Biochemist: The target is a GIY-YIG domain-containing protein: MHCSFEIIFMYTLYILRCKDNSLYTGIAKDLEKRLEMHRAGTGSKYVRAKSPFAVVYTETCKDRSSASKRESAVKKLSKIEKETLIK

The starting antibody Fv is: VH: QVQLVQSGAEVKKPGSSVKVSCKASGYPAYLFYISWVRQAPGQGLEYLGIIDLLTGDANYNEKFKGRVTITADKSTSTAYMELSSLRSEDTAVYYCARNVKEGKHTTISLAVWGQGTMVTVSS VL: DVVMTQSPLSLPVTLGQPASISCRSSQSVLHGDGQSLLYWFQQRPGQSPRRLIYEGSNRASGVPDRFSGSGSGTDFTLKISRVEAEDVGVYYCMQSLYFPPTFGQGTKLEIK

Predicted structure:
Amino acid sequence: MHCSFEIIFMYTLYILRCKDNSLYTGIAKDLEKRLEMHRAGTGSKYVRAKSPFAVVYTETCKDRSSASKRESAVKKLSKIEKETLIK
Amino acid sequence: QVQLVQSGAEVKKPGSSVKVSCKASGYPAYLFYISWVRQAPGQGLEYLGIIDLLTGDANYNEKFKGRVTITADKSTSTAYMELSSLRSEDTAVYYCARNVKEGKHTTISLAVWGQGTMVTVSS
Amino acid sequence: DVVMTQSPLSLPVTLGQPASISCRSSQSVLHGDGQSLLYWFQQRPGQSPRRLIYEGSNRASGVPDRFSGSGSGTDFTLKISRVEAEDVGVYYCMQSLYFPPTFGQGTKLEIK
């Protein structure tokens, strides 16, 4: 029926603030579904060990490739740089 | 205060190339995205593409893919847009614009705009 | 590409009176989180565009409260409650849910 043009901004890069004030960076196609997995303890070991968490930053990415590149670069940022991004 | 300062006006002949610069000020500008938009005289706005200043990853409006190259120098927080094989219909003001942290979907929010660079293509 | 259609294209307004600009998208620009990725820009004569409204209805920093945005999905409206002389210019809507982002044709607001 309706043809899909470039399906864009379906990926979200997000940062969680965990219980110990540490920051977790991830990407998800469906952020709410991914957050449900984190809350249920079936997401990542890091987040499970440091629950509860809050979402403190999101941005949308064009596609999986862009999201992966951005995620890798953001993970390498210092905590101060991440806090500036979150502000 | 965040500002985008673009390079000066250019007059070009058909078939040549132009490279416009956009320097982002304000620490830490390199964490953000720069978009490029153009406006032909008396016309509306047309999106060219975007670059992630942190990663150097660029994405283009397919209409211009093959003629537009967008690059960045992270150390100077400067983005560049190069348009090749220029035609008279490429005569336009070329703007850069960047996102800020206002909103939930900020990557292409075009919150801050450069002053514009007039590119005139004439024989 | 998503087509953004503005109406009217020319809008003469008496100082102090309200103005309303419509923008319709060819596809819904509503993100799964409930936000419409719809933006309004003002371009005064001889100036760069300036963002007025982000994500459907939120006023950008420094924008007077006489500007308001409303709508969701495919139908959006920019309202100016009382037009002032400095409001002369061209107004554009833009969607950014689909790449490339696309703009409406513009609405030229003039004081009559």

Numbering each chain sequentially, where do they meet?

Structural biologist: The heavy-chain loops cover a helical face of the target, including K69, R70, L77, E81, T84 and L85, and a strand around Y57 to T60. The light chain lies by the target's N-terminal loop. These structures, and the effect of every edit, are computed rather than measured.

Biochemist: What happens with heavy-chain P28K plus light-chain G32R?

Structural biologist: The proline rests against target T84, while the glycine has no stable partner. Predicted affinity is higher, so this candidate becomes the incumbent, the design that edits are made on and compared with. The lysine reaches target E81 as well as T84, and the arginine forms a salt bridge with target D30. Both put positive charge near acidic residues, which probably helps, but their contributions can't be separated.

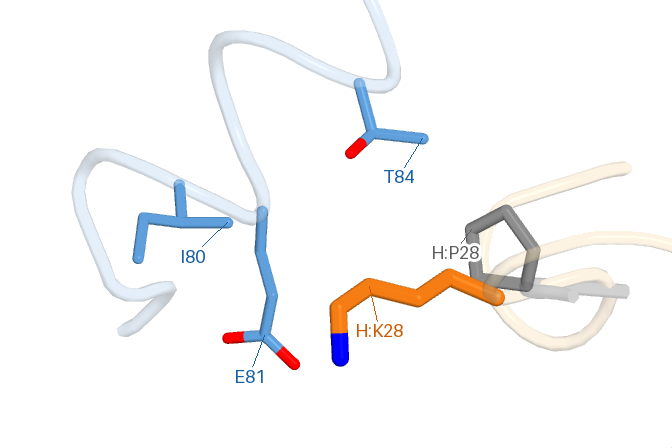
Heavy-chain P28K beside target I80, E81 and T84, with the old side chain gray, the new one orange and target residues blue. These views use one predicted model apiece and draw its polar contacts as dashes; the discussion ignores those that don't recur across predictions.

Biochemist: And heavy-chain Y33D?

Structural biologist: The tyrosine lies against target E59 and R70 and hydrogen-bonds to both. Replacing it is predicted to be very damaging. Aspartate holds no lasting contact, likely because it is too short, and target E59 may repel it.

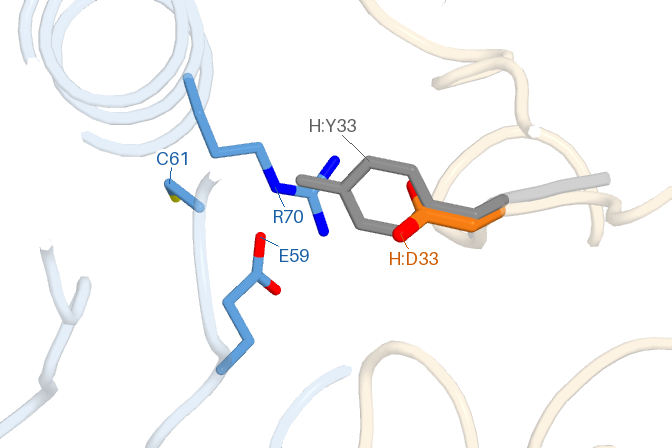
Heavy-chain Y33D with target E59, C61 and R70.

Biochemist: How about heavy-chain F32R with light-chain R32L?

Structural biologist: The phenylalanine touches target L85, and the light-chain arginine pairs with target D30. This candidate badly underperforms in silico, and no reliable pose emerges. Giving up a hydrophobic contact, a salt bridge or both could be responsible.

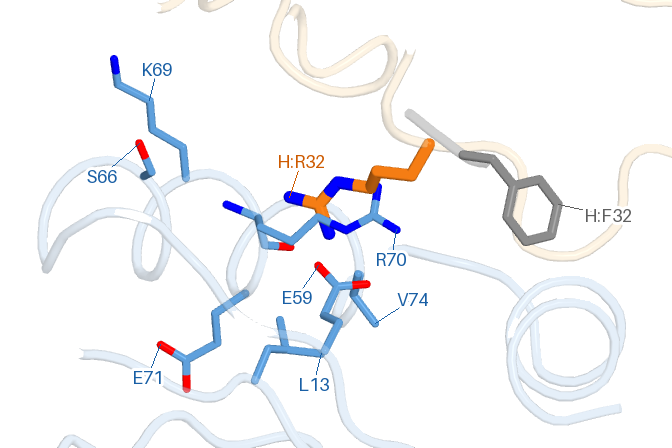
Heavy-chain F32R overlaid on the incumbent's pose, with target residues including E59, K69, R70 and V74.

Biochemist: What does heavy-chain Y27R do?

Structural biologist: That tyrosine leans on target T84. The edit is predicted to be tolerated, without a gain, so the incumbent stays. Arginine only grazes target I80 and T84, suggesting that the ring's contact matters little.

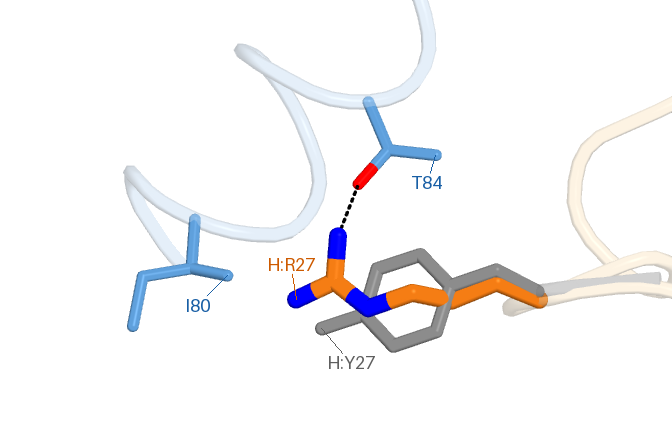
Heavy-chain Y27R near target I80 and T84.

Biochemist: What about heavy-chain N99G and K104V together?

Structural biologist: The asparagine has no regular target contact, and the lysine hydrogen-bonds to target T58 through its backbone. Predicted affinity is about the same, and neither edit is kept. Glycine also finds no partner, while valine just brushes target T58. Neither original side chain seems essential.

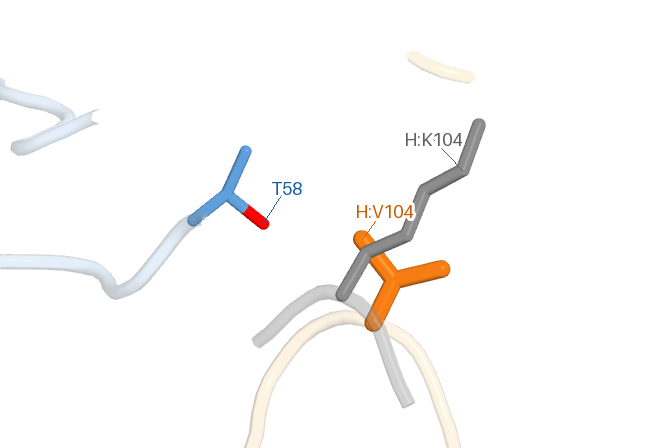
Heavy-chain K104V next to target T58.

Biochemist: And heavy-chain K104Y with light-chain L97D?

Structural biologist: Both old residues make backbone hydrogen bonds, the lysine to target T58 and the leucine to target F9. The candidate roughly matches the incumbent in silico and is set aside. Tyrosine preserves its bond, as many residues could through the backbone. Aspartate loses the link to target F9, at no evident net cost.

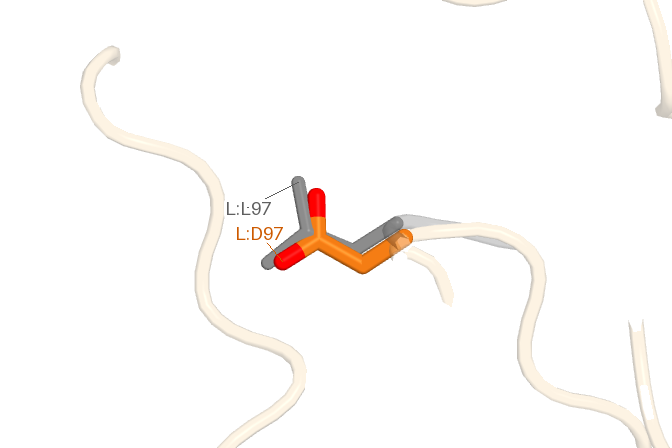
Light-chain L97D, with no target residue close enough to draw.

Biochemist: How does heavy-chain L31E with I108W fare?

Structural biologist: The leucine nestles among target L77, E81, T84 and L85, with its backbone hydrogen-bonded to target R70. The isoleucine touches target F9. This pair is expected to reduce affinity sharply. The pose shifts: glutamate retains only target T84, and tryptophan meets target M10, T60, C61 and K62. A charge in a largely hydrophobic patch, or the added bulk, might displace the antibody.

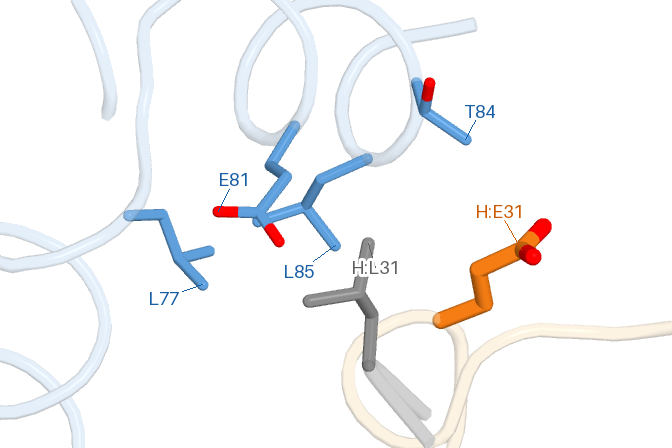
Heavy-chain L31E among target L77, E81, T84 and L85.

Biochemist: What of heavy-chain K104V with light-chain F99Y?

Structural biologist: The lysine has its backbone bond to target T58. The phenylalanine touches target F9 and shares a backbone hydrogen bond with target I7. Predicted affinity hardly moves, so the incumbent stands. Valine keeps the T58 bond here. Tyrosine contacts target F9 and K62 but drops the I7 bond, and heavy-chain N59 loses a hydrogen bond to target K62.

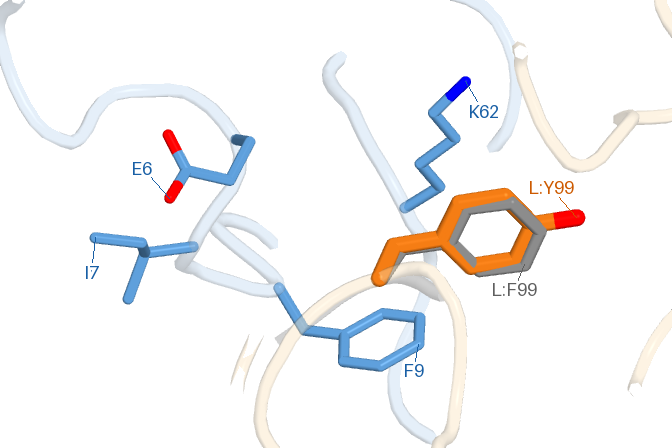
Light-chain F99Y with target E6, I7, F9 and K62.

Biochemist: And light-chain S96W?

Structural biologist: The serine only skims target F9. Tryptophan is predicted to be tolerated but no better, and isn't carried forward. It settles against target F9 and T60, so extra contact need not raise predicted affinity.

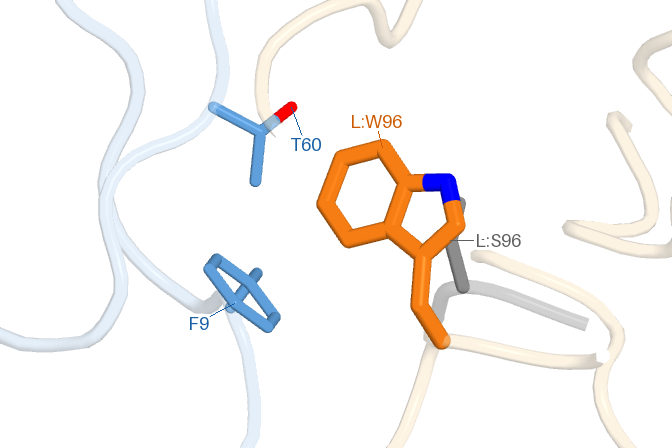
Light-chain S96W beside target F9 and T60.

Biochemist: What happens with heavy-chain Y30R and L31V?

Structural biologist: The tyrosine hydrogen-bonds to target E81, and the leucine fills the patch between target L77, E81, T84 and L85. Predicted affinity is much lower. Arginine makes a salt bridge with target E81, but valine no longer reaches E81 or T84. Heavy-chain K28, F32 and D57 also lose their packing against target E81, L85 and K69, respectively. The fit seems looser, though either edit could be the cause.

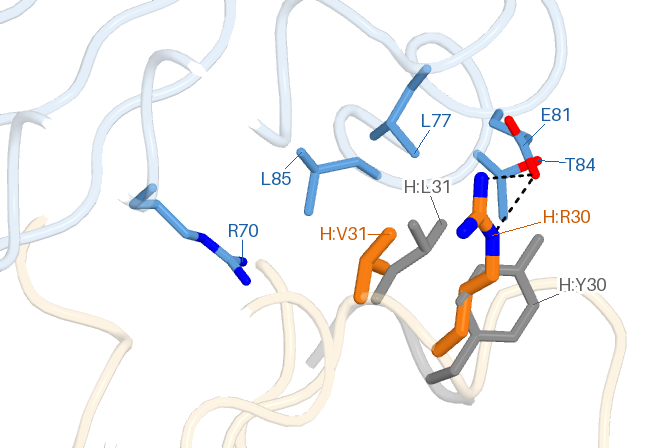
Heavy-chain Y30R and L31V with target R70, L77, E81, T84 and L85.

Biochemist: How about heavy-chain T55K?

Structural biologist: The threonine makes only glancing contact with target K69, R70 and A73. Lysine is predicted to be severely damaging, and the antibody can't be placed with confidence. A long, positive side chain may be crowded there, or repelled by target K69 and R70.

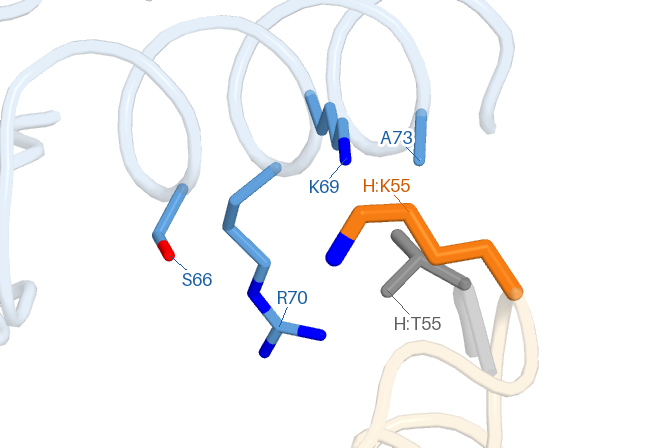
Heavy-chain T55K near target S66, K69, R70 and A73.

Biochemist: And light-chain S36N with Y98K?

Structural biologist: The serine has no consistent target contact, while the tyrosine lies against target E6 and I8. This candidate outperforms the incumbent in silico and replaces it. Asparagine still has no partner, and lysine scarcely reaches those two residues. Heavy-chain K101 trades a hydrogen bond to the target's K87 backbone for contact with target Y57, and heavy-chain I108 leaves target F9. Lysine may suit the acidic target E6, but the contacts don't clearly explain the gain or single out either edit.

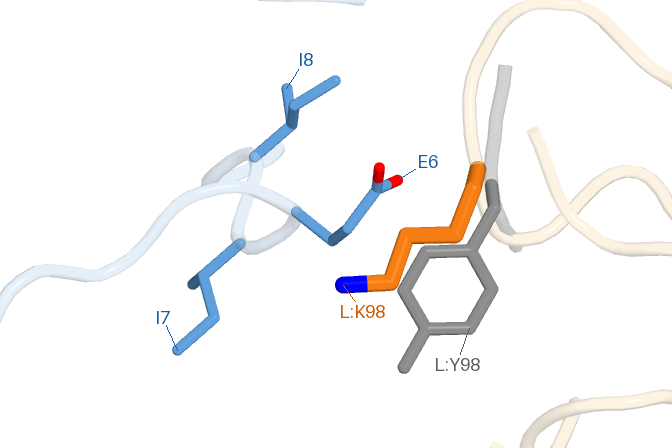
Light-chain Y98K beside target E6, I7 and I8.

Biochemist: What does heavy-chain L31E do alone?

Structural biologist: The leucine still sits among target L77, E81, T84 and L85. The edit is expected to reduce affinity greatly, and it leaves no dependable pose. So glutamate is enough for a large predicted loss without heavy-chain I108W, probably because it puts a negative charge against the target's leucines and close to its E81.

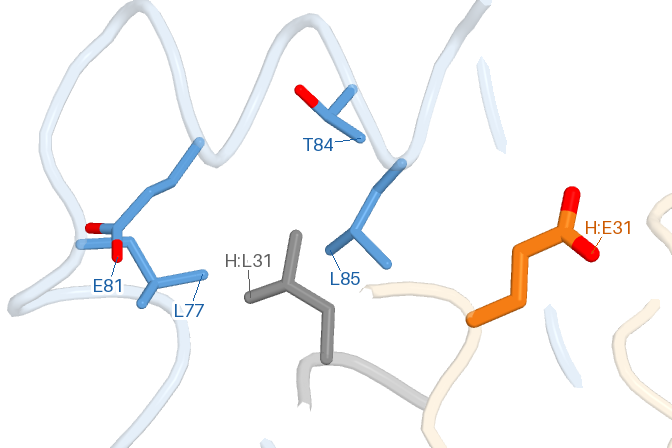
Heavy-chain L31E overlaid on the incumbent's pose, with target L77, E81, T84 and L85.

Biochemist: What about heavy-chain Y33T plus D52S?

Structural biologist: The tyrosine hydrogen-bonds to target E59 and R70, and the aspartate forms a salt bridge with that same arginine. The candidate underperforms in silico by a wide margin, with its pose uncertain. Two small hydroxyl side chains presumably can't replace the ring's reach and the acid's charge, though the share of each edit is unknown.

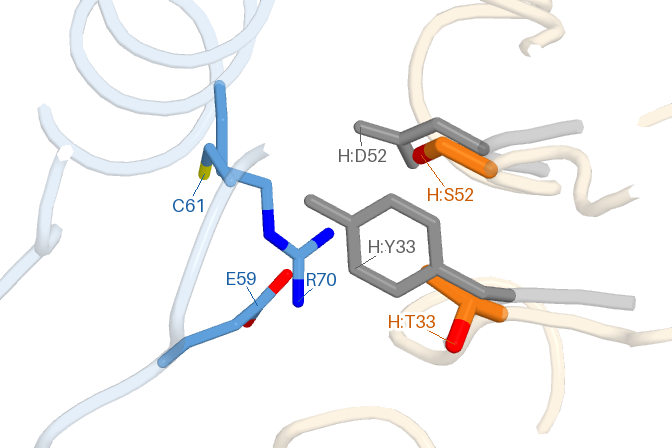
Heavy-chain Y33T and D52S with target E59, C61 and R70.

Biochemist: And light-chain Q35R?

Structural biologist: The glutamine makes no persistent contact with the target. The edit is predicted to be advantageous and is kept. Arginine makes none either; elsewhere, heavy-chain T106 picks up target Y57 and heavy-chain L31 loses target L85. An indirect effect on loop shape or electrostatics is possible, but the contacts leave the gain unexplained.

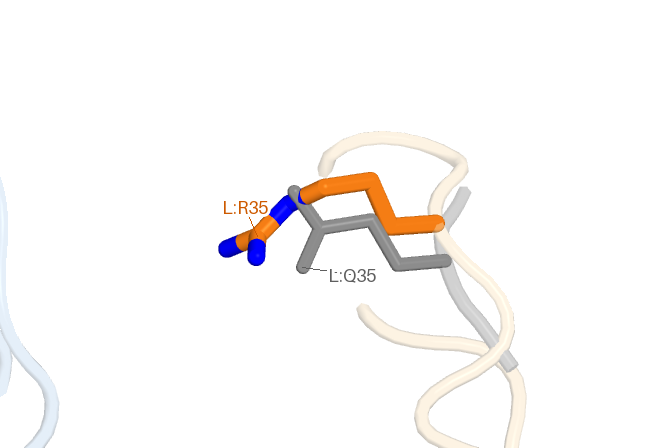
Light-chain Q35R, with no target residue close enough to draw.

Biochemist: Which candidate ranks highest overall?

Structural biologist: The one carrying heavy-chain P28K and light-chain G32R, Q35R, S36N and Y98K. Its predicted affinity is far higher than the starting design's, and its interface is modelled with confidence: VH: QVQLVQSGAEVKKPGSSVKVSCKASGYKAYLFYISWVRQAPGQGLEYLGIIDLLTGDANYNEKFKGRVTITADKSTSTAYMELSSLRSEDTAVYYCARNVKEGKHTTISLAVWGQGTMVTVSS VL: DVVMTQSPLSLPVTLGQPASISCRSSQSVLHRDGRNLLYWFQQRPGQSPRRLIYEGSNRASGVPDRFSGSGSGTDFTLKISRVEAEDVGVYYCMQSLKFPPTFGQGTKLEIK

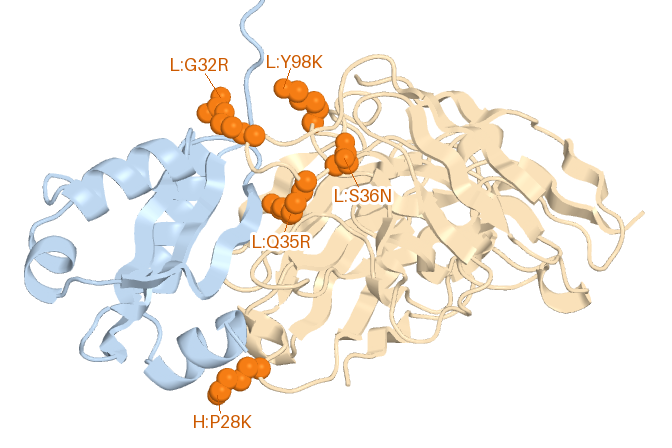
The whole final complex, with the target pale blue, the antibody pale orange and side chains that differ from the start as orange spheres.

Biochemist: So what does this target want from a binder?

Structural biologist: The predictions favor heavy-chain tyrosine at 33, spanning target E59 and R70, and leucine at 31, in the patch around target L77. Heavy-chain F32 and L54 add hydrophobic contacts, while D52 and D57 pair with target R70 and K69, although no candidate isolates those four. Along the target's strand, heavy-chain K104 and T106 make backbone hydrogen bonds, and position 104 accepts quite different side chains.

Around that core, the favored candidates add positive charge: heavy-chain K28 by target E81, light-chain R32 by target D30, light-chain K98 near target E6, and light-chain R35, the only one assessed alone. Placement matters, since lysine at heavy-chain 55, beside the target's basic residues, is strongly disfavored. The predictions also argue against acidic residues at heavy-chain 31 or 33, and against shrinking the side chains that hold target R70.